The starting design is a 65-residue minibinder modelled against copper resistance protein CopZ from Halomonas.

Target: MVSNLFTTSRRWIGGLAVALLTAGHAYAQDVQVTDARVSLLPGEQPGAGYFQLYNAGDEAVILVGAESDAFENVELHVSSDQDGMAHMHAVEQVEIAPGERFAFAPKGHHLMLIGRQAALEAGDEVDVRLEFSDEQRLSVTFDVVSPAAL

Starting binder: EDFDFSMPKDEMRRRIEEALEEMREEAEEEDGEKGEEAAYMLKVFREMGEDQYMIFFFFFYYYFR

This is the structural model for those sequences.
Amino acid sequence: MVSNLFTTSRRWIGGLAVALLTAGHAYAQDVQVTDARVSLLPGEQPGAGYFQLYNAGDEAVILVGAESDAFENVELHVSSDQDGMAHMHAVEQVEIAPGERFAFAPKGHHLMLIGRQAALEAGDEVDVRLEFSDEQRLSVTFDVVSPAAL
Amino acid sequence: EDFDFSMPKDEMRRRIEEALEEMREEAEEEDGEKGEEAAYMLKVFREMGEDQYMIFFFFFYYYFR
């Protein structure tokens, strides 16, 4: 009976490596993060985190938080710039629809990385764990960059 | 409590520039390397387009209060 699963996988067309990685019915694990970067300012100032998120699954995912051992606290923020007014506020969650590509970018959603616990410089890496509403976590390696390189 | 803030863009730029200048001056009195870093960031801030300076805004709002 195991050979039937092997055979039927060919009929599921497109036989992507993603399908092999998700053989455990883990569509919530089909979230892909790319271009993950942390921008730091001098001294003990907070950092800002940016990344691209792709929901390759067929159900919506809801990002509800993040954490990192390199910082005391991480917050989700969104900012906008309209009609001569800069606006910024914290958000509790971000919903990403099936098949959606969502950007955390300088003009929009950001991670605010507060209370630096370790010395970090451009060229370093920092691990950030993204937290989802179903209590799953996704560990992502962020590259530390200068604000000028954004 | 939830963070929520809005400000005229010209005022926000002025406050960020003043904070970076203050950081540069304080660091130069105590640590020349930190002073050079703050001076570099001030240069970057002044050369940025308006769409990019929001990177600096979060830091100073948390520390201005």

The binder's short opening strand pairs with the target's strand around Ala86 and Met88, and binder Lys9 forms a salt bridge with target Asp81. The binder's third helix lays Ile55, Phe56, Phe58 and Phe59 on the neighboring surface, while its second helix reaches target Leu41.

All structures and binding outcomes here are computed predictions, and none comes from an assay. Every substitution is in the binder. Each variant is built on the running best and replaces it only if predicted to bind better.

Any binding penalty from asparagine in place of Phe3, tryptophan in place of Met7 and valine in place of Glu37? Yes, a predicted penalty. Phe3 had rested against target His77, Met88 and His89, and Met7 had paired its backbone with target Ala86. The variant cannot be placed reliably, so the cause is unclear.

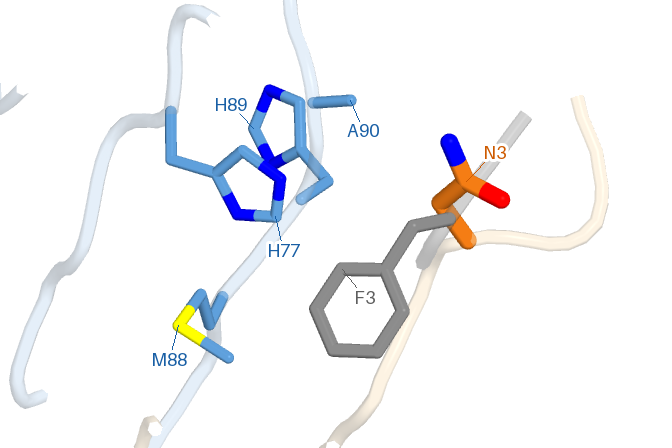
Asparagine in place of Phe3 near target His77, Met88 and His89, with the old side chain gray, the new one orange and target residues blue. Each close-up shows one of several predicted models, with close polar atoms joined by dashes; only those that persist from model to model count as bonds in the text.

What's the binding verdict on serine in place of Glu1 and tyrosine in place of Phe59? Favorable: stronger predicted binding, and both carry forward. Ser1 brushes target Glu75, perhaps relieving repulsion between glutamates. Tyr59 stays against target Gln45 and Pro46, and binder Met54 gains contact with target His87 and Met88.

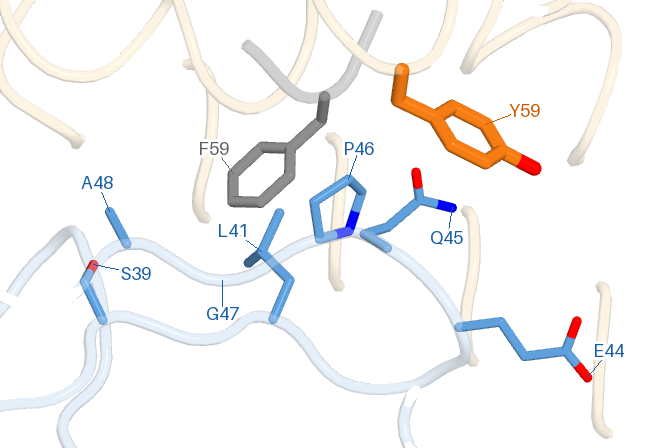
Tyrosine in place of Phe59, by target Gln45, Pro46 and Gly47.

Is binding better with glutamate in place of Asp4, alanine in place of Gly35 and histidine in place of Phe56, or not? Not. It's predicted to be worse. His56 gains a hydrogen bond to target Ser39, but binder Gln52 loses its own, and Glu4 lacks the aspartate's bond to target His87. Position 35 makes no lasting contact. The losses may outweigh the gains.

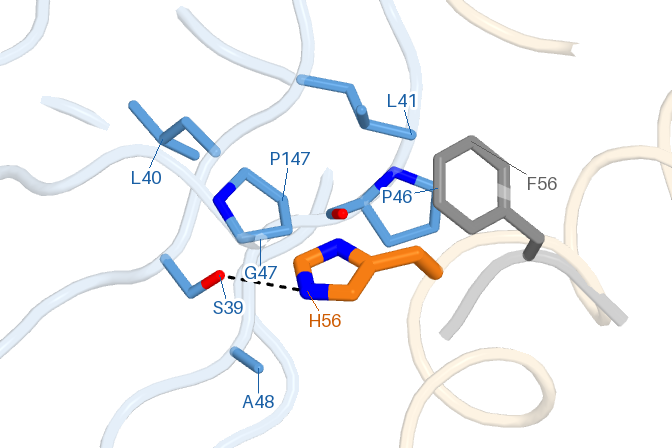
Histidine in place of Phe56, by target Ser39, Leu41 and Pro147.

Do methionine in place of Phe3, glutamine in place of Asp4 and glutamate in place of Phe58 hurt binding? Yes, by prediction they do. Met3 gives up contact with target His77 and Met88, and Gln4 drops the bond to target His87. Glu58 hydrogen-bonds to target Tyr50 but leaves His77 and Met112. A charge probably substitutes poorly for a ring on this largely nonpolar patch.

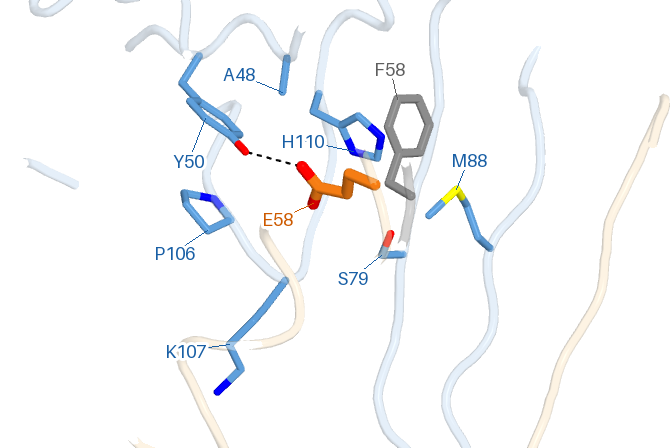
Glutamate in place of Phe58 near target Tyr50, Met88 and His110, with the old binder laid onto the new pose.

Are tryptophan in place of Phe5 and valine in place of Asp51 a help, a hindrance or neither? A major hindrance, the model predicts. Phe5 had paired its backbone with target Met88, and Asp51 had sat against target Pro106 and Lys107. Valine removes a negative charge beside that lysine, but without a dependable pose this explanation is a guess.

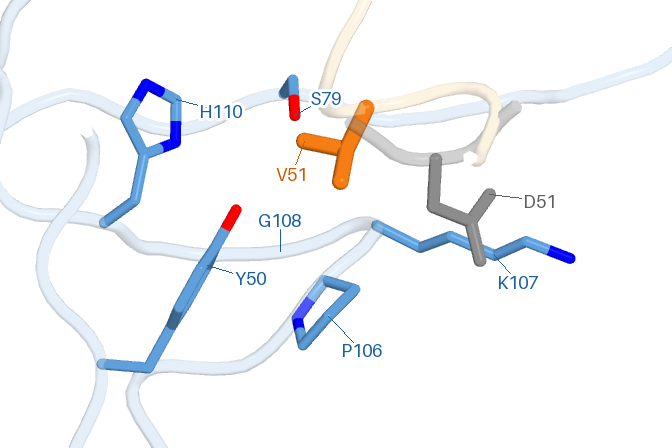
Valine in place of Asp51, near target Pro106 and Lys107.

How does a variant with glutamine in place of Phe5, valine in place of Ile55 and histidine in place of Phe56 stack up against the running best? Ahead in predicted binding, so all three stay. Gln5 preserves the strand pairing. The smaller Val55 moves from target Ala48 and Met112 to Pro106 and His110, and His56 bonds to target Ser39. The same histidine appeared in a losing variant, so the accompanying substitutions evidently matter.

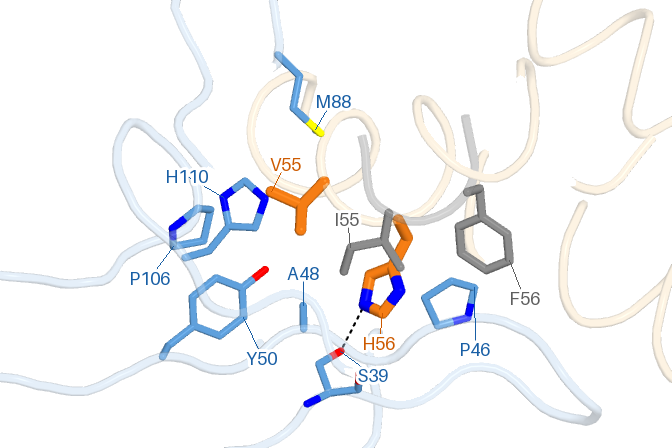
Valine in place of Ile55 and histidine in place of Phe56, by target Ser39, Pro106 and His110.

Any penalty from glycine in place of Glu21, threonine in place of Met54 and tryptophan in place of Tyr62? None; it's a predicted bonus, and this becomes the running best. Tyr62 had no lasting contact, whereas the larger Trp62 reaches target Pro46, Met112 and Ile114. Covering that nonpolar surface plausibly outweighs Thr54's retreat from target Ser79 and His87. Position 21 lies off the interface.

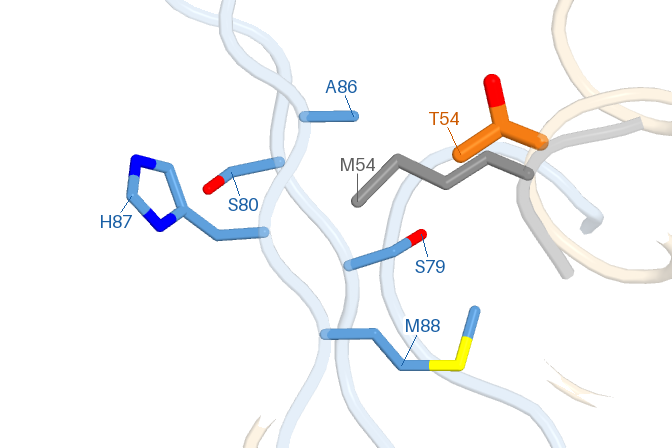
Threonine in place of Met54, by target Ala86, His87 and Met88.

What's the verdict on serine in place of Asp4 and histidine in place of Lys9? Very unfavorable: much weaker predicted binding. Ser4 only grazes target His89. His9 hydrogen-bonds to target Asp81, but the salt bridge is gone, and a mostly neutral histidine probably cannot match lysine's charge there.

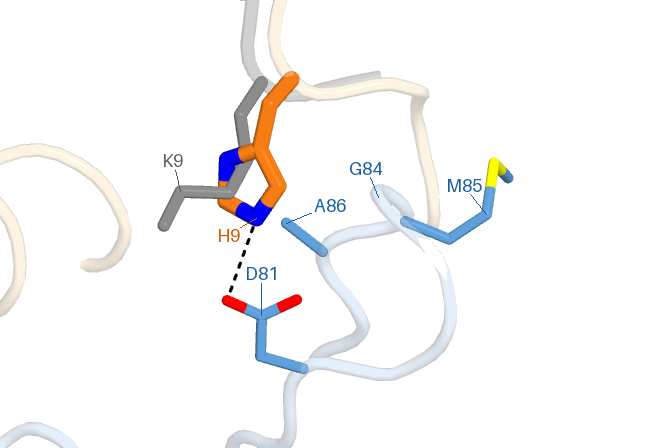
Histidine in place of Lys9, by target Asp81 and Gly84.

Is binding better with glutamate in place of Asp4 and proline in place of Tyr59? No, it's predicted to be far worse. Glu4 still touches target His89. Pro59, however, forfeits the tyrosine's hydrogen bond to target His110 and its contact with Gly47 and Ala48. Lacking a backbone NH, proline may also distort the helix.

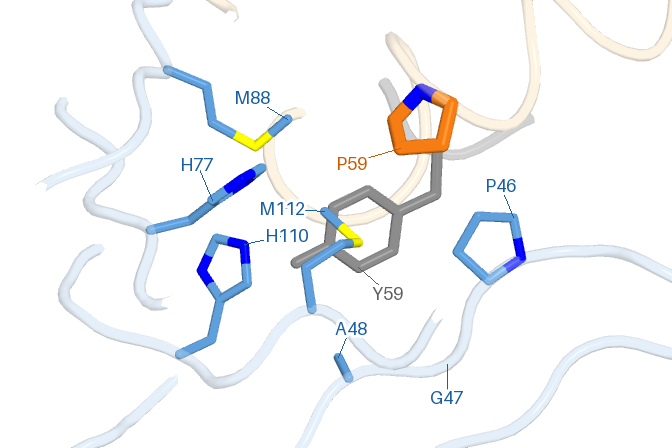
Proline in place of Tyr59, by target Pro46, His110 and Met112.

Do tyrosine in place of Phe3 and tyrosine in place of Glu50 hurt binding? Yes, badly, in the prediction. Phe3 had nestled among target His77, Met88, His89 and Met112, where an added hydroxyl might fit poorly. Removing Glu50's charge near target Asp81 looks helpful on paper, but no convincing pose emerges to separate the effects.

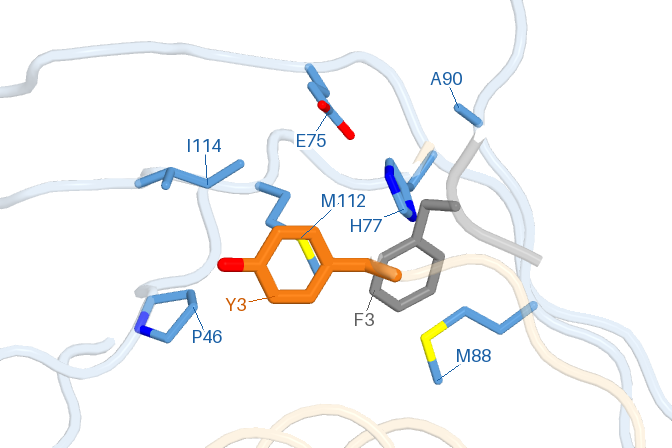
Tyrosine in place of Phe3, near target His77, Met88 and Met112.

Do methionine in place of Gln5 and lysine in place of Met41 count as a help, a hindrance or neither? A predicted help, and both are kept. Met5 maintains the backbone pairing with target Met88. Met41 had leaned on target Leu41 and Pro42, whereas Lys41 hydrogen-bonds to Gln45 and the Pro42 backbone. This target loop may suit a long hydrogen-bond donor.

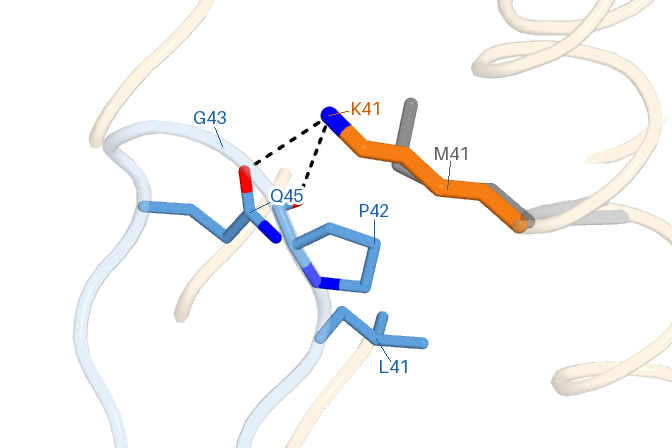
Lysine in place of Met41, by target Pro42 and Gln45.

How do glutamate in place of Asp4 and leucine in place of Tyr61 stack up against the running best? Behind it in predicted binding. Neither residue at position 61 holds a target contact. Glu4 loses the bond to target His87, although binder Ser6 picks one up. The shorter aspartate may simply fit better.

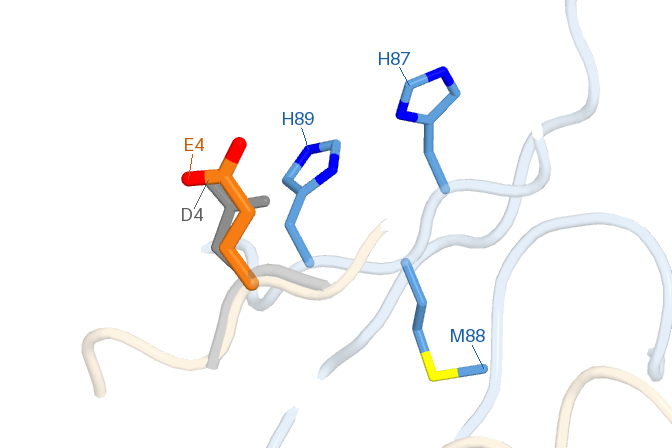
Glutamate in place of Asp4, by target His87 and His89.

Any penalty from glutamate in place of Ser6, leucine in place of Arg24 and glutamine in place of Glu47? None predicted, and no bonus either, so the running best stands. Glu6 lies against target Met85 and His87, which serine only skimmed. Position 24 is off the interface, and position 47 still just grazes target Ala148.

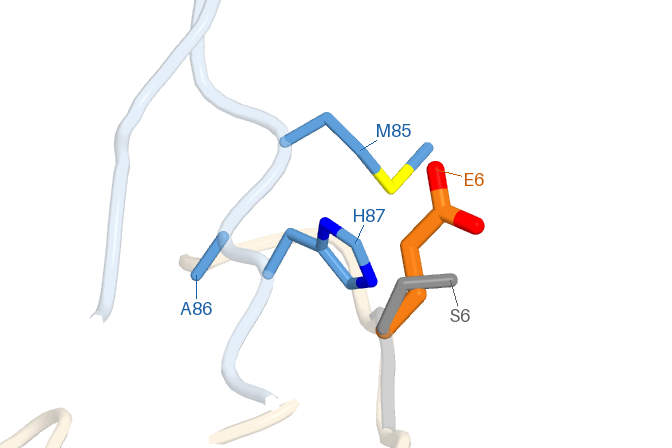
Glutamate in place of Ser6, by target Met85 and His87.

What's the verdict on tyrosine in place of Gln52 and tryptophan in place of Phe58? Strongly unfavorable for predicted binding. Gln52 had hydrogen-bonded to target Ser39, Tyr50 and the Pro147 backbone, while Tyr52 merely touches Pro106. Trp58 keeps target Met88 but loses Ala86 and His87. Both rings may be too bulky for their sites.

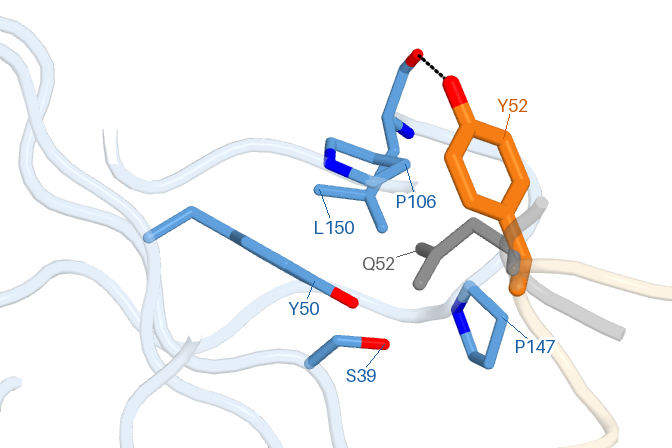
Tyrosine in place of Gln52, near target Ser39, Tyr50, Pro106 and Pro147.

Is binding better with tyrosine in place of Met5, threonine in place of His56 and lysine in place of Tyr63? No, it's expected to be much worse. Tyr5 retains the strand pairing, but the short Thr56 no longer reaches target Ser39 or Pro147. Lys63 abandons the tyrosine's hydrogen bond to target Glu44 and contact with Gln45. Even beside a glutamate, a positive charge does not guarantee a salt bridge.

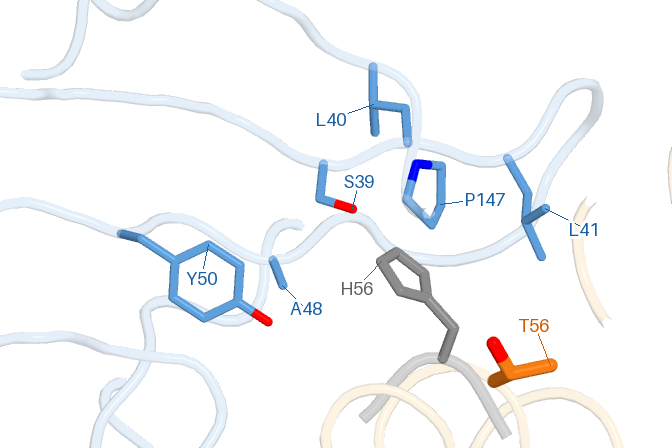
Threonine in place of His56, near target Ser39, Leu41 and Pro147.

Do glutamate in place of Tyr40 and tyrosine in place of Trp62 hurt binding? Yes, the prediction is weaker. Glu40 still meets target Pro42, but Tyr62 loses hold of target Pro46, Met112 and Ile114. That supports the idea that this patch needs tryptophan's reach.

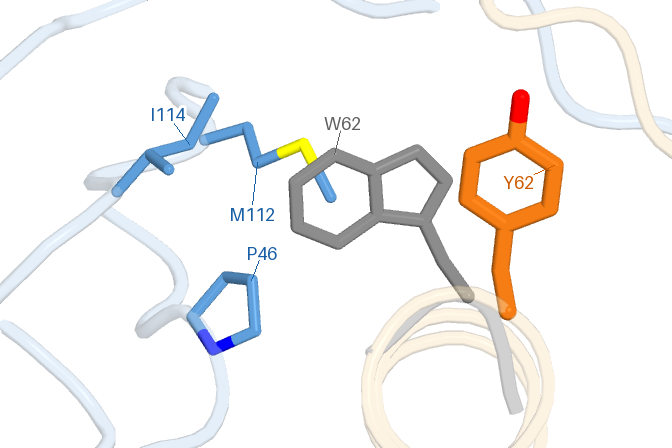
Tyrosine in place of Trp62, near target Pro46, Met112 and Ile114.

Are glutamine in place of Ser6 and methionine in place of Val44 a help, a hindrance or neither? Neither, really, for predicted binding, and they are not kept. Gln6 settles against target His87. Met44 stays on target Leu41 and trades Pro147 for Ala148, apparently an even exchange.

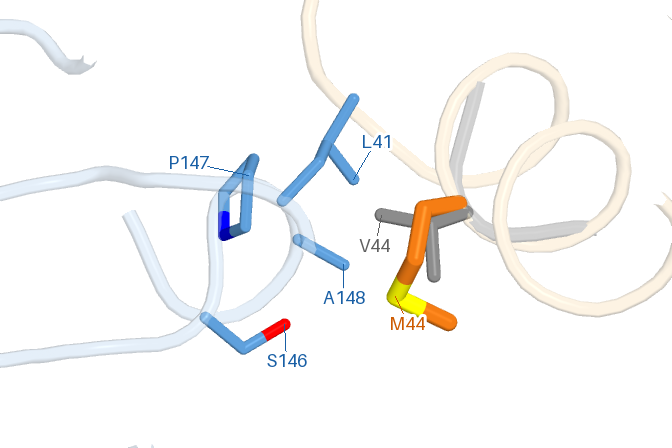
Methionine in place of Val44, by target Leu41, Pro147 and Ala148.

How do leucine in place of Pro8, leucine in place of Gln52 and phenylalanine in place of Trp62 stack up against the running best? Far behind in predicted binding. Pro8 had rested on target Met85, leucine cannot make Gln52's side-chain hydrogen bonds, and phenylalanine offers less surface than tryptophan. The pose is too uncertain to show which matters most.

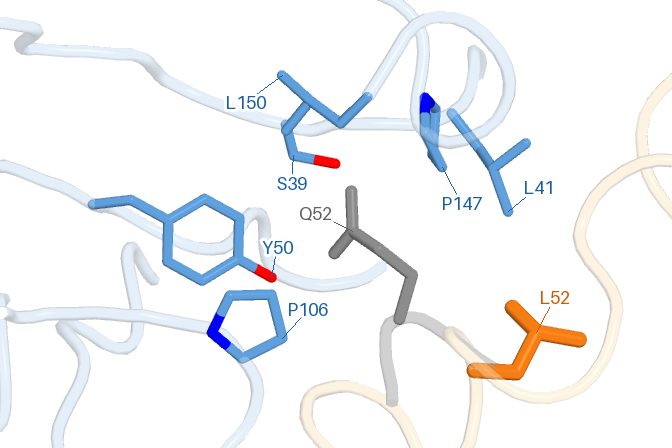
Leucine in place of Gln52 near target Ser39, Tyr50 and Pro147, with the variant laid onto the earlier design's pose.

Any penalty from valine in place of Lys9, glutamine in place of Glu47 and leucine in place of Tyr63? Yes, a heavy predicted one. Val9 keeps its backbone bond to target Gly84 but loses the Asp81 salt bridge, and Leu63 loses the bond to target Glu44. Binder Phe3 also slips off target Met88. Gln47, already seen in a neutral variant, seems the least likely cause.

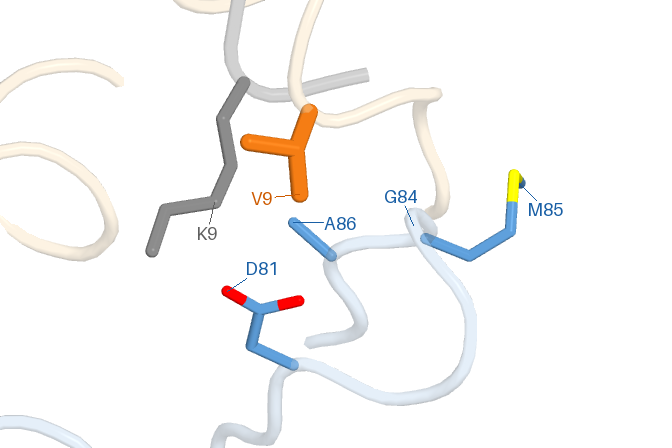
Valine in place of Lys9, by target Asp81, Gly84 and Ala86.

The best design overall carries Ser1, Met5, Gly21, Lys41, Thr54, Val55, His56, Tyr59 and Trp62. It is predicted to bind far better than the start, with a confidently modelled interface.

Final binder: SDFDMSMPKDEMRRRIEEALGEMREEAEEEDGEKGEEAAYKLKVFREMGEDQYTVHFFYFYWYFR

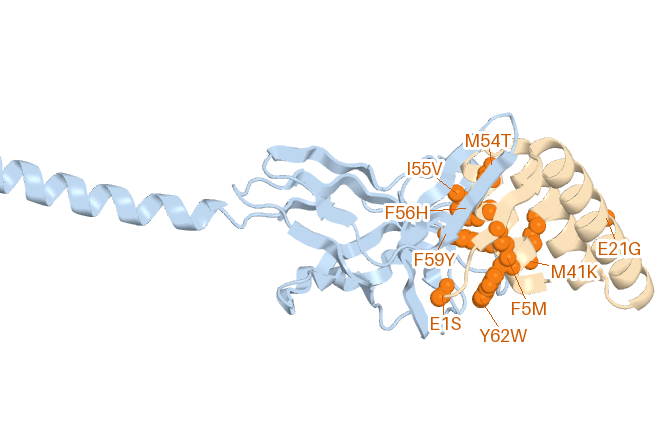
The final complex, with the target pale blue, the binder pale orange and side chains that differ from the start as orange spheres.

What does this target want from a binder? Substitutions came in groups, so individual preferences are inferred. The predictions favor a short strand paired along target Ala86 to Ala90, with Phe3 against target His77 and Met88, Asp4 by target His87, and a positive Lys9 facing target Asp81. At binder position 5, flexible methionine or glutamine appears in improved variants.

On the third helix, they favor a compact Val55, with aromatic Phe58, Tyr59 and Trp62 covering the surface around target Pro46, Met88 and Met112. Polar partners complete the fit: Gln52 for target Ser39 and Tyr50, His56 for Ser39, Tyr63 for Glu44 and, from the second helix, Lys41 for the Pro42 loop. Binder positions 6, 24, 44 and 47 appear tolerant.

The predictions argue against replacing Phe3, Asp4 or Gln52, removing Lys9's charge, putting charge or extra bulk at 58, placing proline at 59, shrinking Trp62 or giving up Tyr63's hydrogen bond.